Designing a nanobody against a bacterial acyltransferase domain

A phenylalanine in a surface loop is the landmark of this site, with helices on one side and acidic residues on the other. The target is a phospholipid/glycerol acyltransferase domain-containing protein from the Bacteroidota/Chlorobiota group, possibly just one domain of it, and the binder is a nanobody (VHH). Every structure and outcome here is a computed prediction, and none has been checked by experiment.

Target sequence: MALVDFSLILSLFYYLHSKIHFLVNFIQAKEHPLYLWFFYYVTAYLLKRRFNRVHIEVEYYPSKNTSTLFYLNHNYWWDALMPNYLNRRFFRQKARGMMDIRELKKYPFFTKIGAFSVDVEQPKTSIYSLKYALNHLQTANASLYIFPEGEIVPVHSGPLQFKRGLKWLQTQASFVDLVPIAIYIDYSKSSKPNLHINIGSELLPDENHSRYLEKKLALIKNRLHPSK

Starting binder: EVQLVESGGGLVQPGGSLRLSCVGSGRTFDTLAWGWYRQAPGQEPEFLARITWDGRILYADSVKGRFTISRDLAKSTVYLQMDYLKPEDTAVYYCNAFVRGSFEPAWGQGTQVTVSS

Predicted complex (target, then binder):
């Protein structure tokens, strides 16, 4: 009888531990100055090796203590390095990025450069991630980088949830600047592709963020391929 | 808790002017931004103007040059000066405020503006 009671206690402990872990399925950002510095130069090197030319047009200039919500189109897995690179080069804000929890578990070093998790397949945990994001944007000189559509993110209800999440942030955080980042890779050259990045300008709180980003991507493409 | 009260609405002739006020009470000094919106019957709310805690101002293109947002921090009040009013400006005007530590903005109950001869 006493031995059965000990077994029950141990079983309850493992059950509670399992429930606690399941209920808190969230990975927070754990920025480290050395990682921010190191991965800036790693990203700069990868861009130099990967691309023939890197064209970056900046049409957004935050004032001191401005907080910014950036959103980007998704191209490759290394896109998650871009927030740290762009921030250190152009904006010098306290940058964070939202990243799918499955990818962040696979590459946990991203937390050291400001990534925190979202689980697009678990809507209840998505609200925790969005509130974590909003709290960050309420601090001075903060920035948040999100990929509202991602071919890497599962297409379950994920793309729709990301668009609703960005729309929610656009509404709840209209005290920050909302800024698109259009990333276009031009493969028309025979040796190495060219990378084109356009940052800005600021959107109005009620503008359609997806249409605006698609328009900027189309403008880049038409400039590069005008016969089309 | 933050409470917002709009005032200054009314009936005005086309081409006229009106000044709206939005007075905040509670934790208004910890406000991240103030905003003005309007909503005509059967339409979605439309953003008009925003002023941040550090004084940055953003206007919708539809009202730029005619509307001016300003604030008096000592009175916890934000204003919307509306000039050259048109019948299409007829709507209920709302202010909102974003307070540090809140997950939702505070909204006023609105003030009616009618532009009609």
């Amino acid at each position: 009888m006493a031995l059965v009671d000990f077994s029950l206690i141990l079983s309850l402990f493992y059950y509670l531990h399992s429930k606690i872990h399941f209920l808190v399925n969230f990975i927070q950002a754990k920025e480290h100055p050395l990682y921010l510095w190191f991965f800036y130069y790693v990203t700069a090197y990868l861009l130099k090796r990967r691309f023939n030319r890197v064209h970056i047009e900046v049409e957004y200039y935050p004032s001191k203590n401005t907080s910014t919500l950036f959103y980007l189109n998704h191209n490759y897995w290394w896109d998650a390095l871009m927030p740290n690179y762009l921030n250190r080069r152009f904006f010098r804000q306290k940058a964070r990025g939202m990243m799918d929890i499955r990818e962040l578990k696979k590459y946990p070093f991203f937390t050291k450069i400001g990534a925190f998790s979202v689980d697009v397949e678990q809507p209840k945990t998505s609200i925790y991630s969005l509130k974590y994001a909003l709290n960050h944007l309420q601090t001075a000189n903060a920035s948040l980088y999100i990929f509202p559509e991602g071919e890497i993110v599962p297409v379950h209800s994920g793309p729709l949830q990301f668009k609703r999440g960005l729309k929610w942030l656009q509404t709840q955080a209209s005290f920050v600047d909302l800024v698109p980042i259009a990333i276009y890779i031009d493969y028309s050259k025979s040796s190495k592709p060219n990378l084109h990045i356009n940052i800005g300008s600021e959107l109005l709180p009620d503008e359609n963020h997806s249409r605006y980003l698609e328009k900027k991507l189309a403008l880049i493409k038409n400039r590069l391929h005008p016969s089309k | 808790e933050v409470q917002l009260v709009e005032s200054g609405g009314g009936l005005v002739q086309p081409g006229g002017s009106l000044r709206l006020s939005c007075v905040g009470s509670g934790r208004t000094f910890d406000t991240l931004a103030w905003g003005w919106y309007r909503q005509a019957p059967g339409q979605e709310p439309e953003f008009l103007a925003r002023i941040t805690w550090d004084g940055r101002i953003l206007y919708a293109d539809s009202v730029k040059g005619r509307f001016t947002i300003s604030r008096d921090l000592a009175k916890s009040t934000v204003y919307l000066q509306m000039d050259y009013l048109k019948p299409e400006d007829t709507a209920v005007y709302y202010c909102n405020a974003f307070v540090r530590g809140s997950f939702e903005p505070a909204w006023g109950q609105g003030t009616q503006v009618t532009v009609s001869s």

The landmark is the target's Phe175. Residues are numbered sequentially along each chain, with no antibody numbering scheme, and CDR1 to CDR3 are the nanobody's variable loops. All changes are made in the binder. Each variant is built from and compared with the parent, the best design so far.

Variant 1. Problem: True or false: F103E is predicted to strengthen binding. Solution: False; predicted binding gets far weaker, and the parent stays. The binder's Phe103, in CDR3, lies against a target helix at Lys131, Leu134 and Asn135. With glutamate there, the complex cannot be modelled reliably. A negative charge might seem a good partner for Lys131, but the patch probably needs a nonpolar ring to cover the leucine and the lysine's hydrocarbon stem.

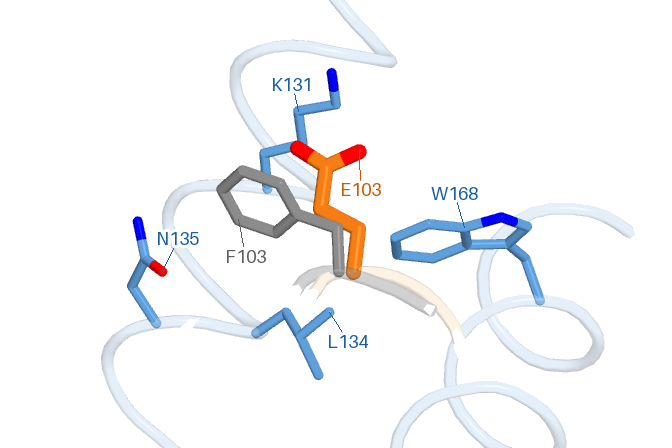
F103E beside the target's Lys131, Leu134, Asn135 and Trp168, with the old side chain gray, the new one orange and target residues blue. In every panel, a dashed line is a polar contact in that particular model; only those that persist from model to model count as bonds in the text.

Variant 2. Problem: Does predicted binding get worse or better with R50L? Solution: Much worse, most likely, so the change is dropped. The binder's Arg50, in CDR2, forms salt bridges with the target's Asp177 and Glu202 and hydrogen bonds to the backbone of Ser174 and Val176. Leucine can supply neither charge nor side-chain hydrogen bonds, which plausibly explains why no dependable binding arrangement emerges.

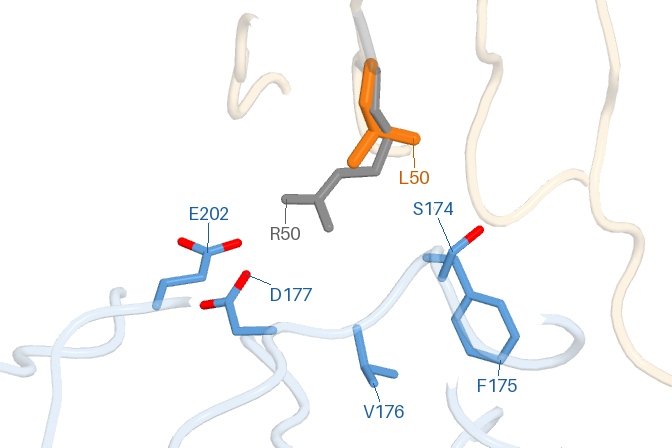
R50L with the target's Ser174, Val176, Asp177 and Glu202.

Variant 3. Problem: Are R100G and F103N together likely to strengthen binding? Solution: No, they probably weaken it greatly, and both are discarded. In the parent's CDR3, Arg100 hydrogen bonds to the backbone of the target's Gln138, while Phe103 covers the neighboring helix surface. Glycine removes one side chain and asparagine makes the other small and polar. The variant's placement is uncertain, and the loss cannot be divided between the changes.

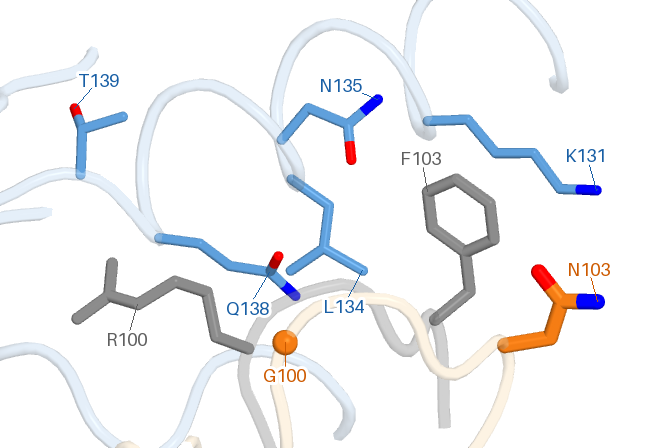
R100G and F103N near the target's Lys131, Leu134, Asn135 and Gln138.

Variant 4. Problem: Is predicted binding lower or higher after L32F? Solution: Much lower, so leucine stays. The binder's Leu32, in CDR1, nestles against the target's Gln138 and Phe175. Phenylalanine is also nonpolar and could in principle stack with Phe175, yet it yields no convincing complex. The space may demand leucine's particular shape.

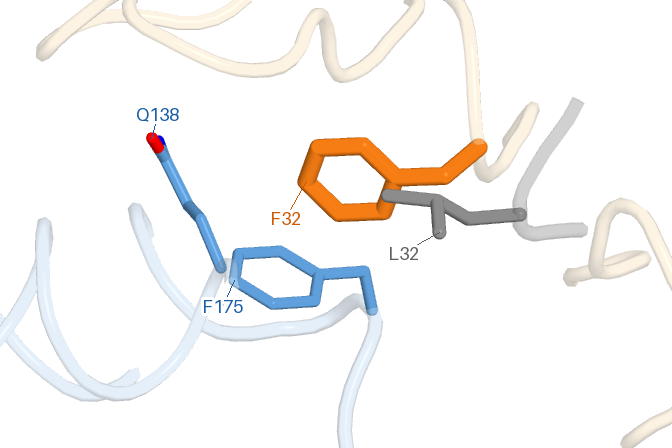
L32F next to the target's Gln138 and Phe175.

Variant 5. Problem: Report the expected binding outcome of W53S relative to the parent. Solution: Likely comparable, and the parent is retained. The binder's Trp53, in CDR2, rests on the target's loop residue Asn65, whereas serine makes no lasting contact. Elsewhere, the binder's Leu58 gains the target's Pro205 and loses Glu202, its Phe47 loses Leu204, and its Phe103 loses Asn135. The large ring at position 53 appears dispensable.

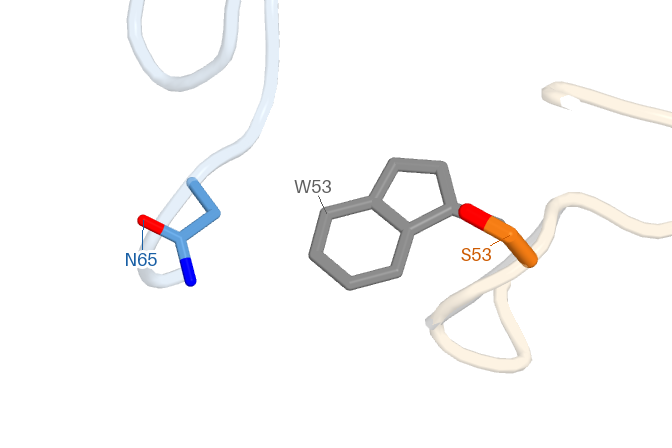
W53S beside the target's Asn65.

Variant 6. Problem: Is the predicted effect of F29S plus I57T on affinity positive, negative or null? Solution: Positive, and this variant becomes the parent. Both changes trade a nonpolar side chain for a smaller one bearing a hydroxyl. Neither position 29 in CDR1 nor position 57 in CDR2 touches the target consistently, before or after, and the binder's Trp53 slips off the target's Asn65. The contacts do not explain the gain, and neither change can be credited alone.

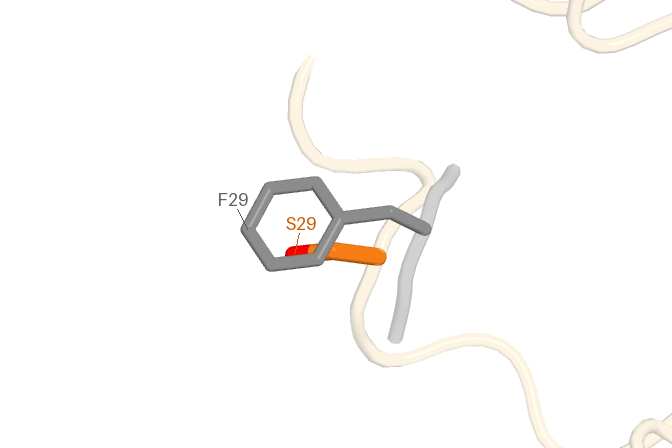
F29S, with no target residue near enough to be drawn.

Variant 7. Problem: True or false: T52P with R56Y is predicted to strengthen binding. Solution: False; predicted binding falls sharply, and the parent stands. In CDR2, Thr52 only grazes the target's Phe175. The binder's Arg56 lies against the target's Thr66, hydrogen bonds to it and forms a salt bridge with Asp177. The variant has no well-defined position on the target. Proline may distort the loop, or tyrosine may fit poorly, but the pair does not reveal which.

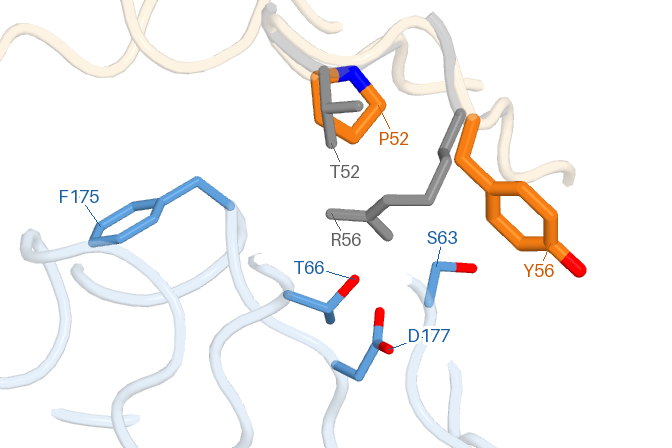
T52P and R56Y with the target's Ser63, Thr66, Phe175 and Asp177.

Variant 8. Problem: Does predicted binding get worse or better with R56H? Solution: Better, most likely, and His56 joins Ser29 and Thr57 in the new parent. The binder gives up arginine's contacts with the target's Thr66 and its salt bridge to Asp177, and histidine instead hydrogen bonds to Asp177 and Glu202. The binder's Trp53 also returns to the target's Asn65, and its Phe98 gains Leu134 and Gln138. A compact hydrogen-bond donor seems to suit the acidic pair, perhaps letting the whole interface settle more closely.

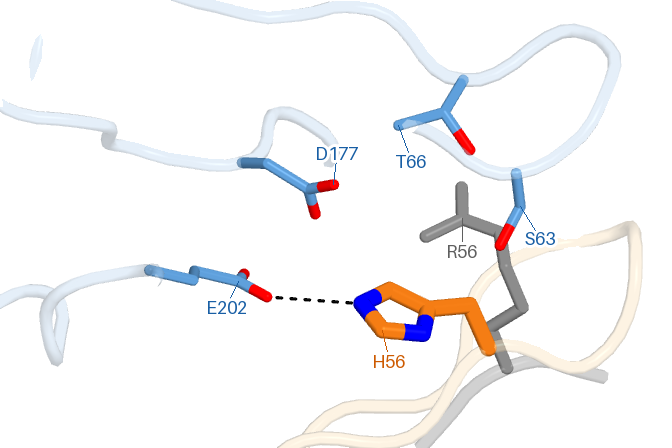
R56H among the target's Ser63, Thr66, Asp177 and Glu202.

Variant 9. Problem: Is F103R likely to strengthen binding? Solution: No, it probably weakens it severely, so Phe103 remains. The ring's packing against the target's Lys131, Leu134 and Asn135 gives way to a complex too uncertain to interpret. Arginine might be repelled by Lys131, but glutamate fares badly here too, so loss of the nonpolar ring is the likelier common cause.

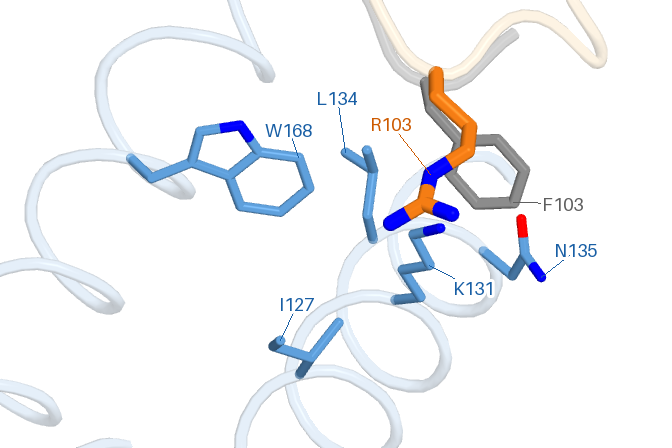
F103R near the target's Ile127, Lys131, Leu134, Asn135 and Trp168.

Variant 10. Problem: Is predicted binding lower or higher after L58G and F98L? Solution: Far lower, and neither is kept. The binder's Leu58, in CDR2, sits against the target's Glu202 and Leu204. Its Phe98, in CDR3, spans the target's Leu134, Gln138, Gln172 and Phe175. Both changes remove nonpolar bulk, and no trustworthy complex results. Lost packing is a reasonable explanation, though either position could be responsible.

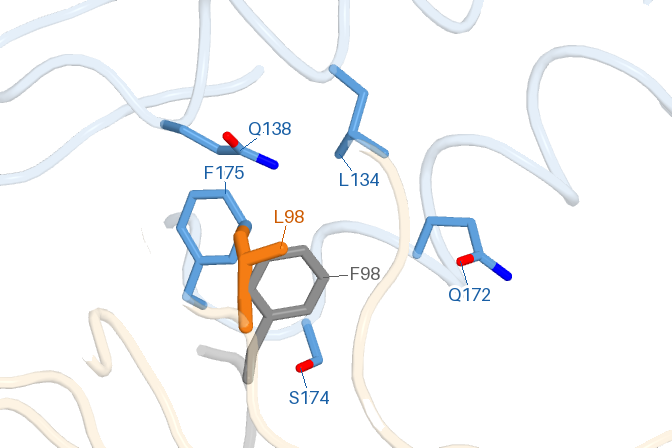
F98L with the target's Leu134, Gln138, Gln172 and Phe175.

Variant 11. Problem: Report the expected binding outcome of E104L relative to the parent. Solution: Likely impaired, so glutamate is retained. The binder's Glu104, in CDR3, just brushes the target's Gln172. Leucine reaches the target's Trp168, and the binder's Phe103 also picks up Trp168 while losing Asn135. The new nonpolar contact looks attractive but may draw Phe103 from its preferred seat. Added contacts do not guarantee a better design.

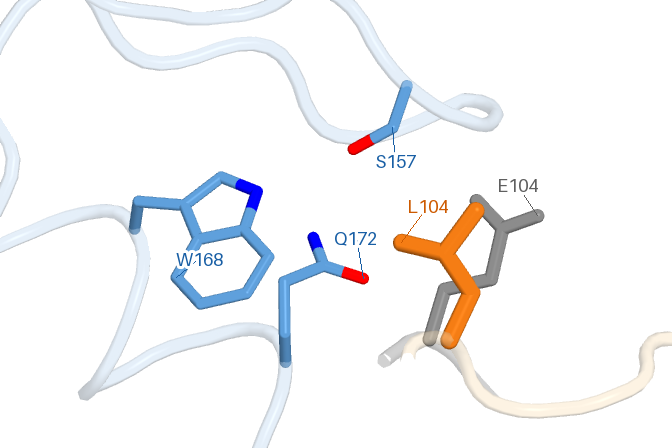
E104L near the target's Ser157, Trp168 and Gln172.

Variant 12. Problem: Is the predicted effect of A33G plus F103Y on affinity positive, negative or null? Solution: Strongly negative, and the parent is unchanged. The binder's Ala33, in CDR1, touches the target's Phe175, and its Phe103 covers the patch around Leu134. In the variant the nanobody shifts position, neither Gly33 nor Tyr103 holds a steady contact, and the binder's Leu58 leaves the target's Glu202. The missing methyl group, the added hydroxyl or both may spoil a close nonpolar fit.

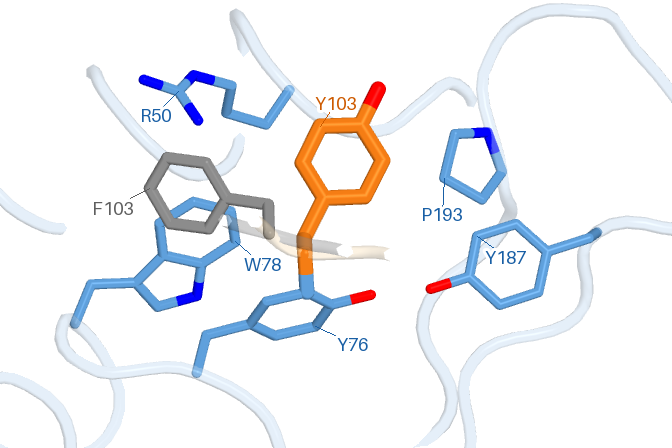
F103Y with the target's Arg50, Tyr76, Trp78, Tyr187 and Pro193.

Variant 13. Problem: True or false: T52I with F98W is predicted to strengthen binding. Solution: False; predicted binding is far weaker, and both are set aside. The binder's Thr52 lightly touches the target's Phe175, and its Phe98 fits among Leu134, Gln138, Gln172 and Phe175. With both enlarged, the nanobody cannot be placed with confidence. Crowding is possible, but positions 52 and 98 are varied only alongside other changes, so their individual tolerance is unknown.

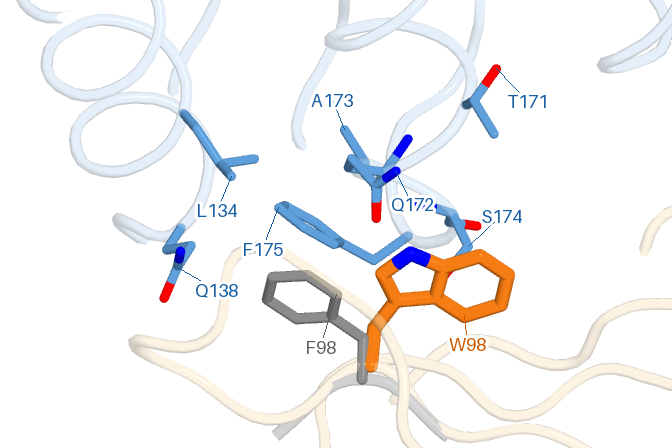
F98W among the target's Leu134, Gln138, Gln172, Ser174 and Phe175.

Variant 14. Problem: Does predicted binding get worse or better with L32I and G101R? Solution: Much worse, most likely, and the parent stays. The binder's Leu32 contacts the target's Gln138 and Phe175, and the backbone of its Gly101, in CDR3, hydrogen bonds to Gln138. No reliable complex forms in the model. Isoleucine branches closer to the backbone than leucine, while arginine adds bulk and restricts the loop, so either could disturb the fit around Gln138.

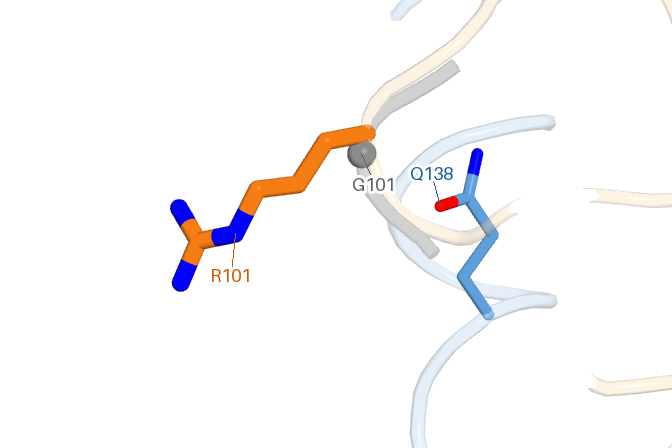
G101R beside the target's Gln138.

The best design overall is variant 8, which carries F29S, I57T and R56H. Its interface is modelled with confidence, and it is predicted to bind far better than the starting nanobody.

Final binder: EVQLVESGGGLVQPGGSLRLSCVGSGRTSDTLAWGWYRQAPGQEPEFLARITWDGHTLYADSVKGRFTISRDLAKSTVYLQMDYLKPEDTAVYYCNAFVRGSFEPAWGQGTQVTVSS

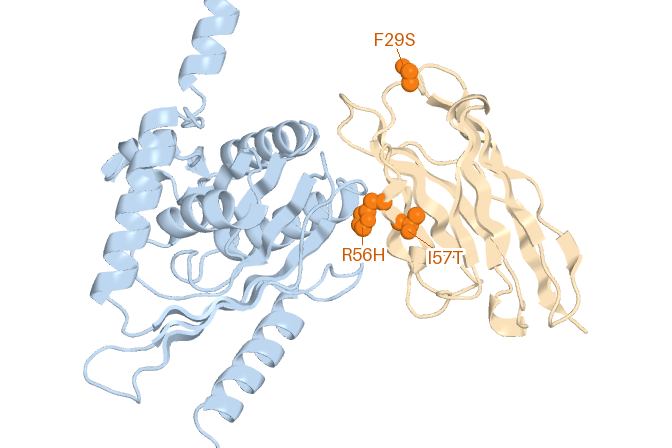
The final complex, with the target pale blue, the binder pale orange and the side chains that differ from the start as orange spheres.

On this target, the predictions favor close nonpolar packing beside a polar anchor. The binder's Leu32, Ala33 and Phe98 gather around the target's Phe175, its Phe103 covers the helix at Leu134, and its Phe47 and Leu58 rest on Leu204. The target's Asp177 and Glu202 are best served by a positively charged Arg50 and a compact donor, His56. Binder residues 100 to 102 hydrogen bond to the target's Gln138.

The predictions argue against either charge at binder position 103, phenylalanine at 32, and leucine at 50 or 104. Keeping Ala33, Thr52, Leu58, Phe98, Arg100 and Gly101 is prudent, though that evidence comes only from paired changes. Position 53 tolerates a small polar residue, and Ser29 with Thr57 is favored as a pair despite making no steady contact with the target.